# Substitutions in a minibinder against MIX23

The target was Protein MIX23 from Endopterygota, possibly a single domain of it, and the binder was an 88-residue minibinder. All structures and outcomes described here were computed predictions, with no experimental test behind them.

Target sequence: MMICPDFLEFQDNLKKMRILDDKIVYALNTSIPTESFKNKVDATSACQDLHAQIQKGHTERESVIKNCILATAESVKNLKAAKEANPNDFEILKNLKAEQKKLRLLQTEISVEEVIREKTNKLFTEKCRSYFKPDTL

Starting design: STEELIGVIEEVIAQALEYFRRNPEITPGEAERRLSTLDRILGELETGENRLSESELYEQVMAGIVEVLPPDSADRAQQRVKAVFRAQ

Predicted complex (target, then binder):
Amino acid sequence: MMICPDFLEFQDNLKKMRILDDKIVYALNTSIPTESFKNKVDATSACQDLHAQIQKGHTERESVIKNCILATAESVKNLKAAKEANPNDFEILKNLKAEQKKLRLLQTEISVEEVIREKTNKLFTEKCRSYFKPDTL
Amino acid sequence: STEELIGVIEEVIAQALEYFRRNPEITPGEAERRLSTLDRILGELETGENRLSESELYEQVMAGIVEVLPPDSADRAQQRVKAVFRAQ
Repeated sequence: MMICPDFLEFQDNLKKMRILDDKIVYALNTSIPTESFKNKVDATSACQDLHAQIQKGHTERESVIKNCILATAESVKNLKAAKEANPNDFEILKNLKAEQKKLRLLQTEISVEEVIREKTNKLFTEKCRSYFKPDTL
Repeated sequence: STEELIGVIEEVIAQALEYFRRNPEITPGEAERRLSTLDRILGELETGENRLSESELYEQVMAGIVEVLPPDSADRAQQRVKAVFRAQ
């Protein structure tokens, strides 16, 4: 609950955090020209800064998703134990189903997030390969 | 049934993600925006928080499919949705 209280709120938070990737794409397309850039020191510095922003933002989102998955998986584990102890308790069965559905939704969000991060990193590499070779791309 | 519709939407999202991976012209923000309708509907159906009427749900799912898939794939997915709604 504290890390991942409501799936729709979690989704909205991810959307807000992903505004970063819009800003990164804009900067890459407007500030990092290919071969006609007159000051390569400025391009190198811009690429280093954008790489740092990507790493921080993507790591933060990965942590948010992972923590929500871990909390939801623990909740499922506890509800399965409660079900074994009280097999006819309808409220336990209802809550277990809800948490299992939430875990399935989080798997979909992982798949979406992986594609989004992949596309941002690909554009960064395309625009910045002549100026900067980061260790983590 | 709602479970059948959820299954179709999940498969459409998976197809869309593969399509987006193969199309470098689609930016990360564009991919997210195209998916947003189906992703939200999926969350609302799974959590039981859907407030759309049956006709509103149908129309939004049909429009969301067009947003994420090329025409041939979109047509096939839309036929699956029609079959789910007709079975009710």

The starting design met a largely helical site with its first two helices. In binder helix 1, Ile13, Leu17 and Arg21 lay along target Thr108, Ser111, Val112 and Val115, while binder Glu3 and Glu10 paired with target Arg104. The end of that helix and the following loop made backbone hydrogen bonds to target Lys119. Binder helix 2 ran from Pro28, near target Val25 and Ile116, past target Arg18, Asp22 and Gln11, to target Leu8 and Leu105. Each mutant was made from, and compared with, the best design so far, called the parent sequence.

## 1. R21L

R21L was a far poorer predicted binder than the starting design and was dropped. In binder helix 1, Arg21 had rested against target Val115 and formed a salt bridge with target Glu118. The mutant could not be placed reliably on the target. Leucine offers nonpolar surface but no charge, so losing the ion pair was a plausible cause.

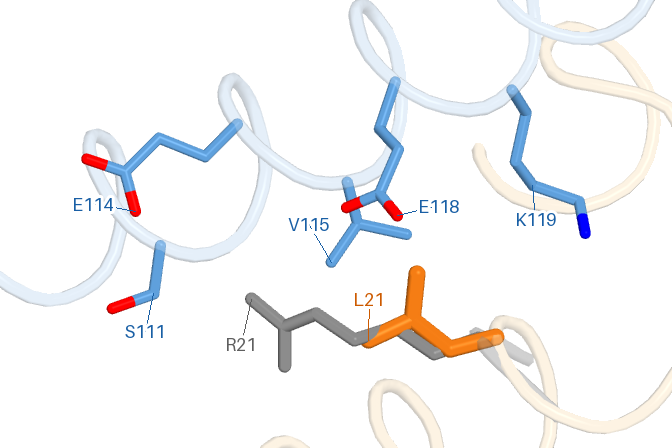
R21L near target Val115 and Glu118, with the old side chain gray, the new one orange and target residues blue. Throughout, dashed lines are the polar contacts of just the one model drawn; only those that persist from model to model count as bonds in the text.

## 2. E44K

E44K came out ahead in the prediction and became the parent sequence. Binder position 44, in helix 2, touched target Leu8 with either side chain, while binder Glu49 lost its contact with that leucine. The lysine formed no new salt bridge, and the contacts did not explain the gain.

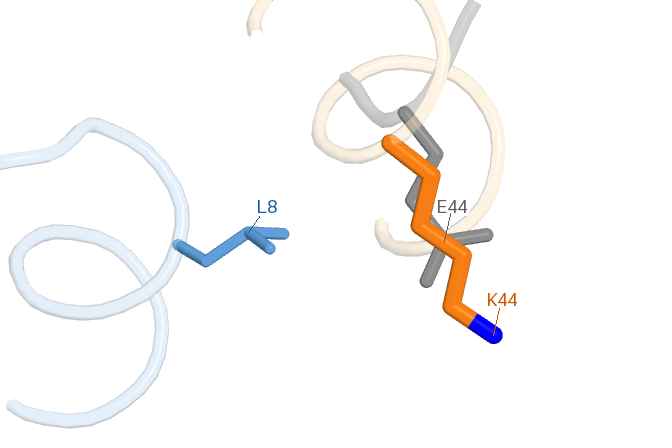
E44K beside target Leu8.

## 3. P28E

With P28E, predicted binding was much weaker, and the parent sequence stood. Early in binder helix 2, Pro28 had nestled among target Asp21, Val25, Ile116, Lys119 and Thr120. Glutamate found no lasting partner, and the binder sat differently. A longer, negative side chain probably suited neither the nonpolar part of this site nor its aspartate.

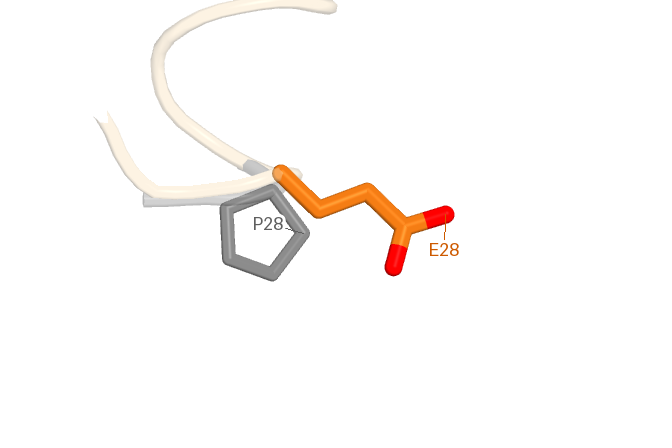
P28E, with the old binder laid onto the new pose and no target residue close enough to draw.

## 4. L17M

L17M underperformed by a wide margin in silico and was not kept. Leu17, in binder helix 1, had covered target Ser111, Val112 and Val115. With methionine, the binder's placement was too uncertain to read contacts from. Both residues are hydrophobic, which suggested that leucine's branched, less flexible shape mattered.

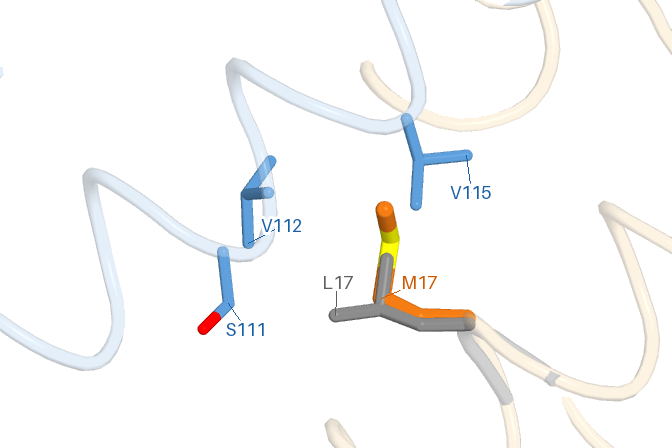
L17M laid onto the earlier design's pose, with target Ser111, Val112 and Val115.

## 5. E32F

E32F was predicted to be harmless but offered no clear gain, so it was not adopted. Glu32, in binder helix 2, had lain against target Arg18 and Ile116 and formed a salt bridge with the arginine. Phenylalanine kept both neighbours without the bridge, and binder Leu42 picked up contact with target Leu105. Nonpolar packing may have offset the lost charge pair.

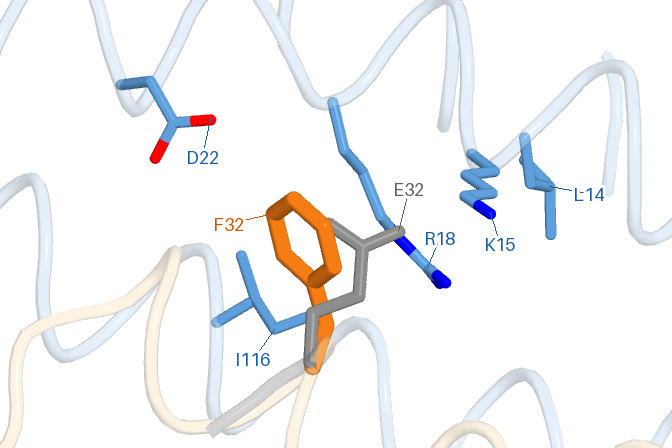
E32F with target Lys15, Arg18 and Ile116.

## 6. E3R

The E3R mutant came out far behind in the prediction and was discarded. Glu3, in binder helix 1, had paired with target Arg104, whereas the new arginine held no stable contact. Contacts gained from binder Leu42 to target Leu105 and binder Glu49 to target Leu8 did not compensate. A positive charge near target Lys101 and Arg104 was probably repelled.

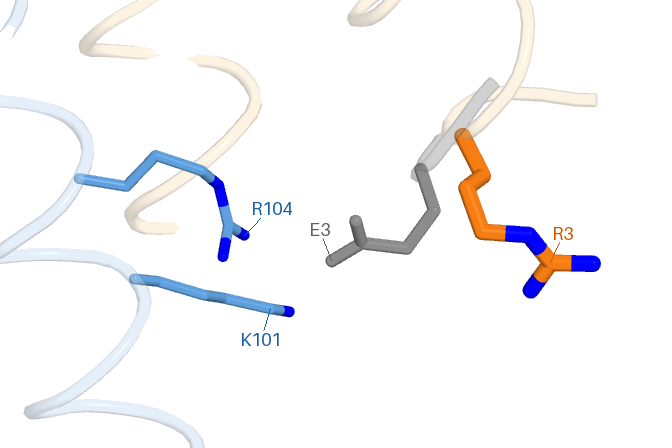
E3R near target Lys101 and Arg104.

## 7. G43E

G43E was predicted to be very harmful and was set aside. Gly43, in binder helix 2, had only grazed target Phe7, Leu8 and Gln11, and the mutant gave no trustworthy arrangement of the complex. Glutamate may have been too large for this space, or too costly to strip of water beside nonpolar residues.

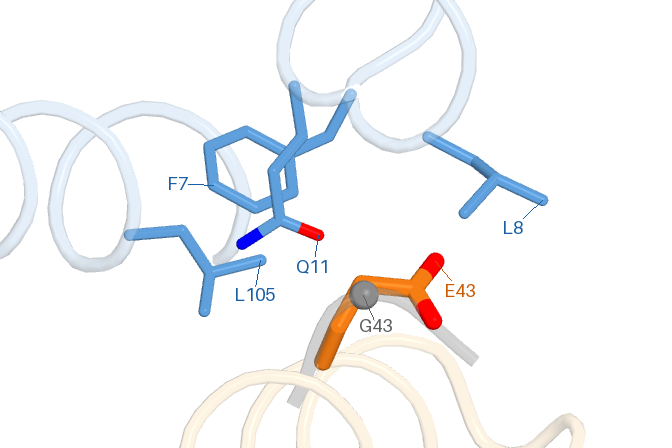
G43E with target Phe7, Leu8, Gln11 and Leu105.

## 8. R40F

R40F made predicted binding much weaker, leaving the parent sequence unchanged. Arg40, in binder helix 2, had leaned on target Leu8 and formed a salt bridge with target Asp12. Phenylalanine maintained neither interaction. That loss apparently outweighed a salt bridge gained between binder Glu3 and target Lys101 and a contact between binder Leu42 and target Leu105.

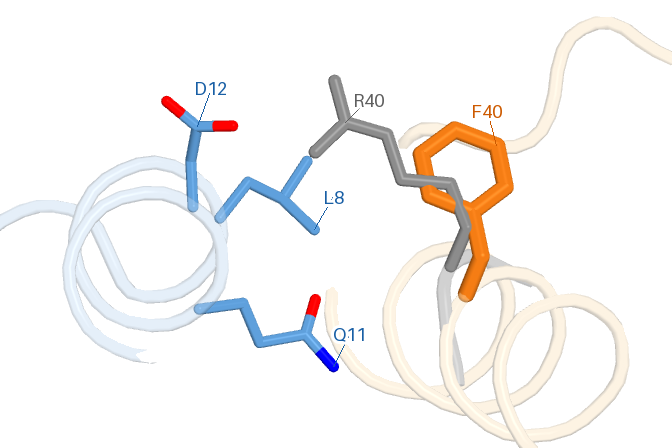
R40F near target Leu8, Gln11 and Asp12.

## 9. G43A

G43A outperformed the parent sequence in silico and was carried forward with E44K. Where binder Gly43 had scarcely reached the target, alanine set its methyl group against target Phe7. Binder Arg40 gained a hydrogen bond to target Gln11, and binder Leu42 and Glu49 gained contacts with target Leu105 and Leu8, respectively. Alanine probably filled a small gap that could not take glutamate, and it may also have steadied helix 2, since it favors helices more than glycine does.

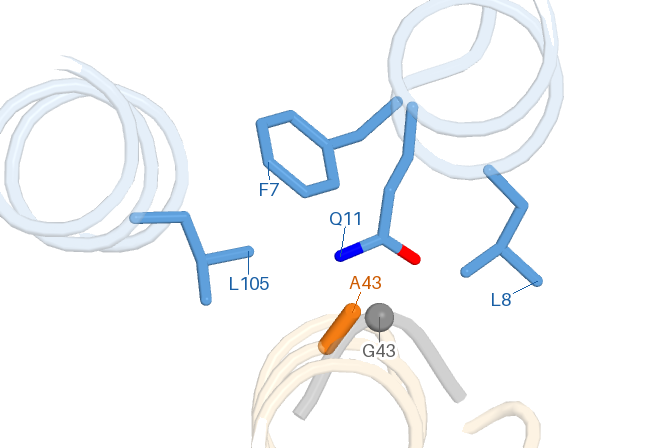
G43A with target Phe7, Leu8, Gln11 and Leu105.

## 10. E3Y

E3Y came out about level with the new parent sequence in the prediction and was not retained. Binder position 3 exchanged its salt bridge to target Arg104 for a hydrogen bond to target Lys97. Either the new bond made up for the old one, or the salt bridge had contributed little.

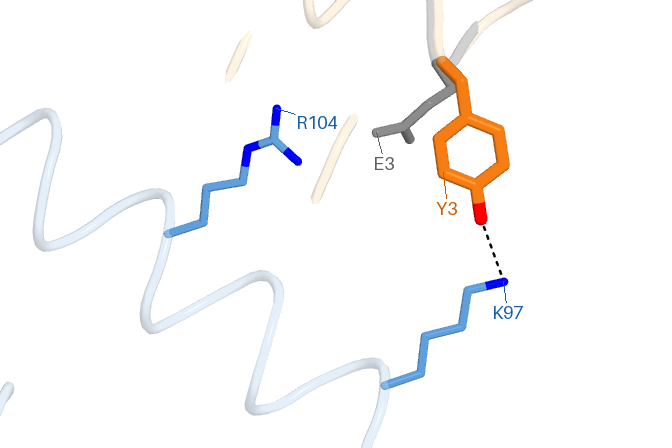
E3Y near target Lys97 and Arg104.

## 11. E3D

Predicted binding was essentially unchanged by E3D, so binder Glu3 stayed. The shorter aspartate lost the bridge to target Arg104 and found no regular partner in its place. The bridge therefore seemed dispensable, which pointed to the added positive charge as the trouble with E3R, although that mutant had an earlier parent sequence.

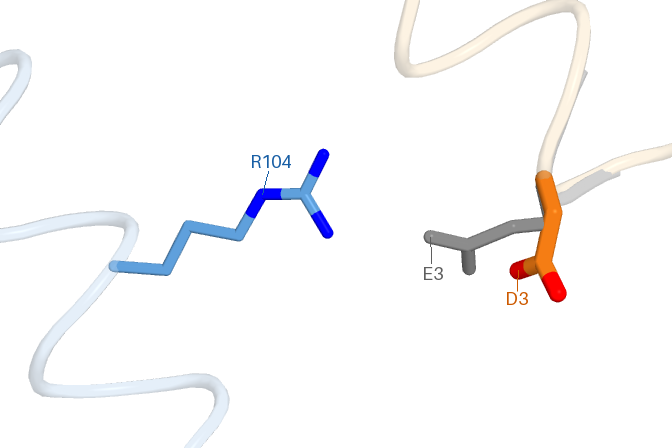
E3D near target Arg104.

## 12. E46R

E46R was a poorer predicted binder and was dropped. Glu46, in binder helix 2, had contacted target Lys101 and Leu105 and formed a salt bridge with target Arg104. Arginine kept none of these, and the binder shifted to another pose. As at binder position 3, a positive side chain appeared ill suited to this basic patch.

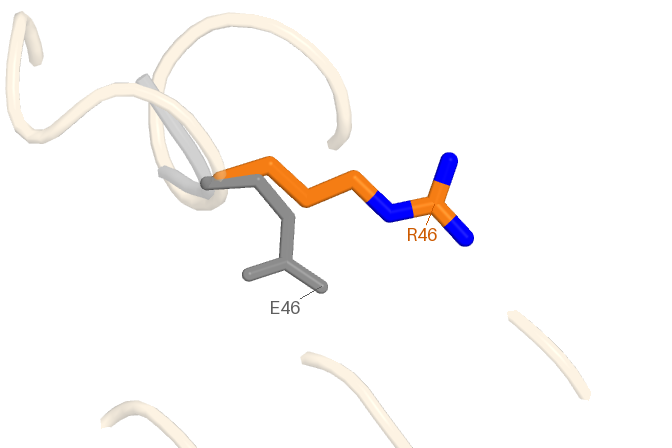
E46R, with the old binder overlaid on the new pose and no target residue near enough to show.

## 13. R40F

Tried again with G43A now present, R40F underperformed heavily in silico and was rejected. Binder Arg40 had touched target Leu8, hydrogen-bonded to its backbone and to target Gln11, and paired with target Asp12, despite the like charge of nearby target Lys15. Phenylalanine merely brushed target Gln11, and binder Asp39 lost a hydrogen bond to that residue. Both attempts suggested that an aromatic ring could not replace arginine's polar interactions.

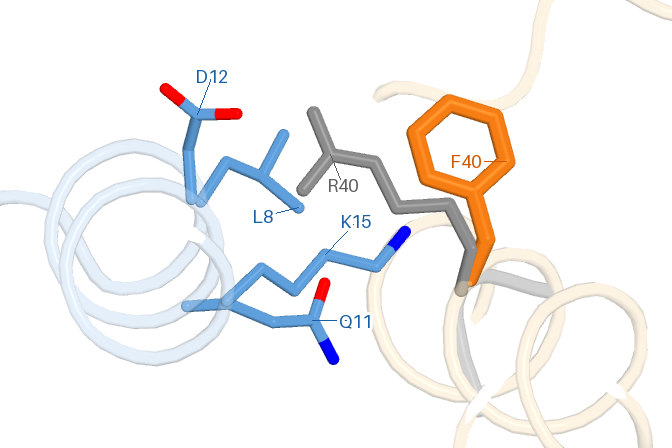
R40F with target Leu8, Gln11, Asp12 and Lys15.

## 14. L35F

L35F came out behind in the prediction and was not kept. Binder position 35, in helix 2, met target Val112 with either residue, but the salt bridges from binder Glu3 to target Arg104 and binder Glu32 to target Arg18 disappeared. Each had been lost before without clear cost, so their loss here may have reflected a wider disturbance from the bulkier ring.

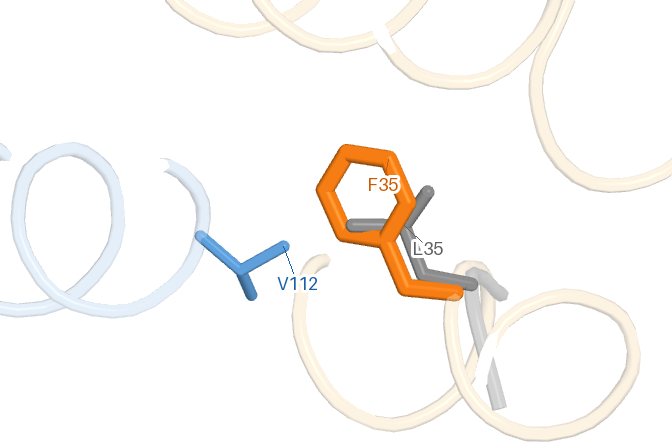
L35F beside target Val112.

## 15. L17E

L17E was predicted to be harmful, and binder Leu17 was retained. The leucine's contacts with target Ser111, Val112 and Val115 gave way to a glutamate with no persistent contact, in a changed pose. Charge probably fitted this mostly nonpolar patch badly, though L17M had suggested that hydrophobicity alone was not enough.

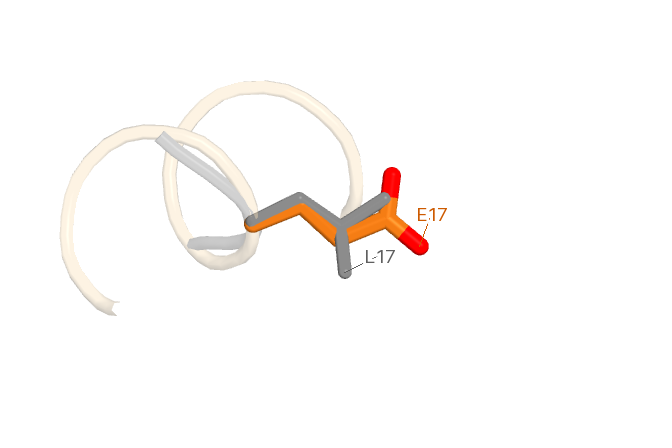
L17E, with the old binder superimposed on the new pose and no target residue within drawing range.

## 16. I26V

I26V performed about the same in silico, and the parent sequence remained. In the binder loop between helices 1 and 2, both residues touched target Lys119 and made a backbone hydrogen bond to it. That bond does not use the binder side chain, which may explain why removing one carbon was tolerated.

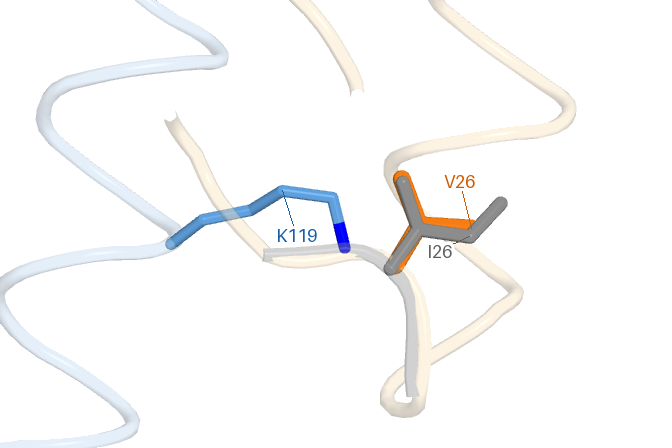
I26V beside target Lys119.

## The final design and what the predictions favored

The best design was E44K+G43A, a far better predicted binder than the starting design, with a confidently modelled interface.

Final sequence: STEELIGVIEEVIAQALEYFRRNPEITPGEAERRLSTLDRILAKLETGENRLSESELYEQVMAGIVEVLPPDSADRAQQRVKAVFRAQ

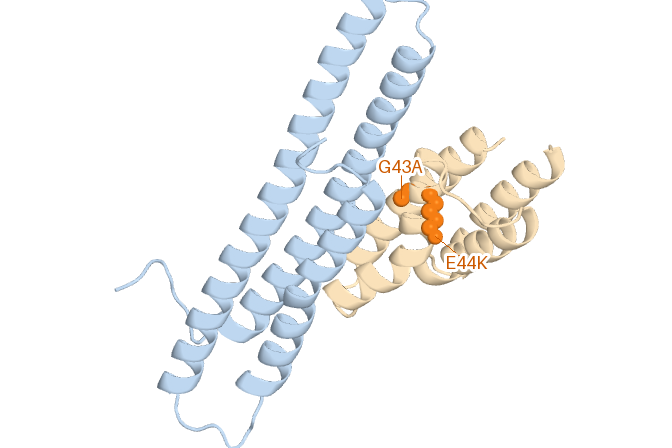
The whole final complex, with the target pale blue, the binder pale orange and the substituted binder side chains Ala43 and Lys44 as orange spheres.

Against the target's nonpolar surfaces, the predictions favored closely fitting binder side chains: leucine at 17 over target Val112 and Val115, proline at 28 by target Val25 and Ile116, leucine at 35 on target Val112, and a small alanine at 43 against target Phe7. They also favored arginines at binder positions 21 and 40, facing target Glu118 and Asp12, and glutamate at 46, facing target Arg104. Lysine was preferred to glutamate at binder position 44, for no evident structural reason. Binder positions 3, 26 and 32 allowed some variation.

The changes to avoid, according to the predictions, were arginine at binder positions 3 or 46, glutamate at 17, 28 or 43, and hydrophobic replacements for the arginines at 21 and 40. Even the nonpolar substitutions L17M and L35F weakened predicted binding, so this target appeared to ask for matching shape as well as complementary charge.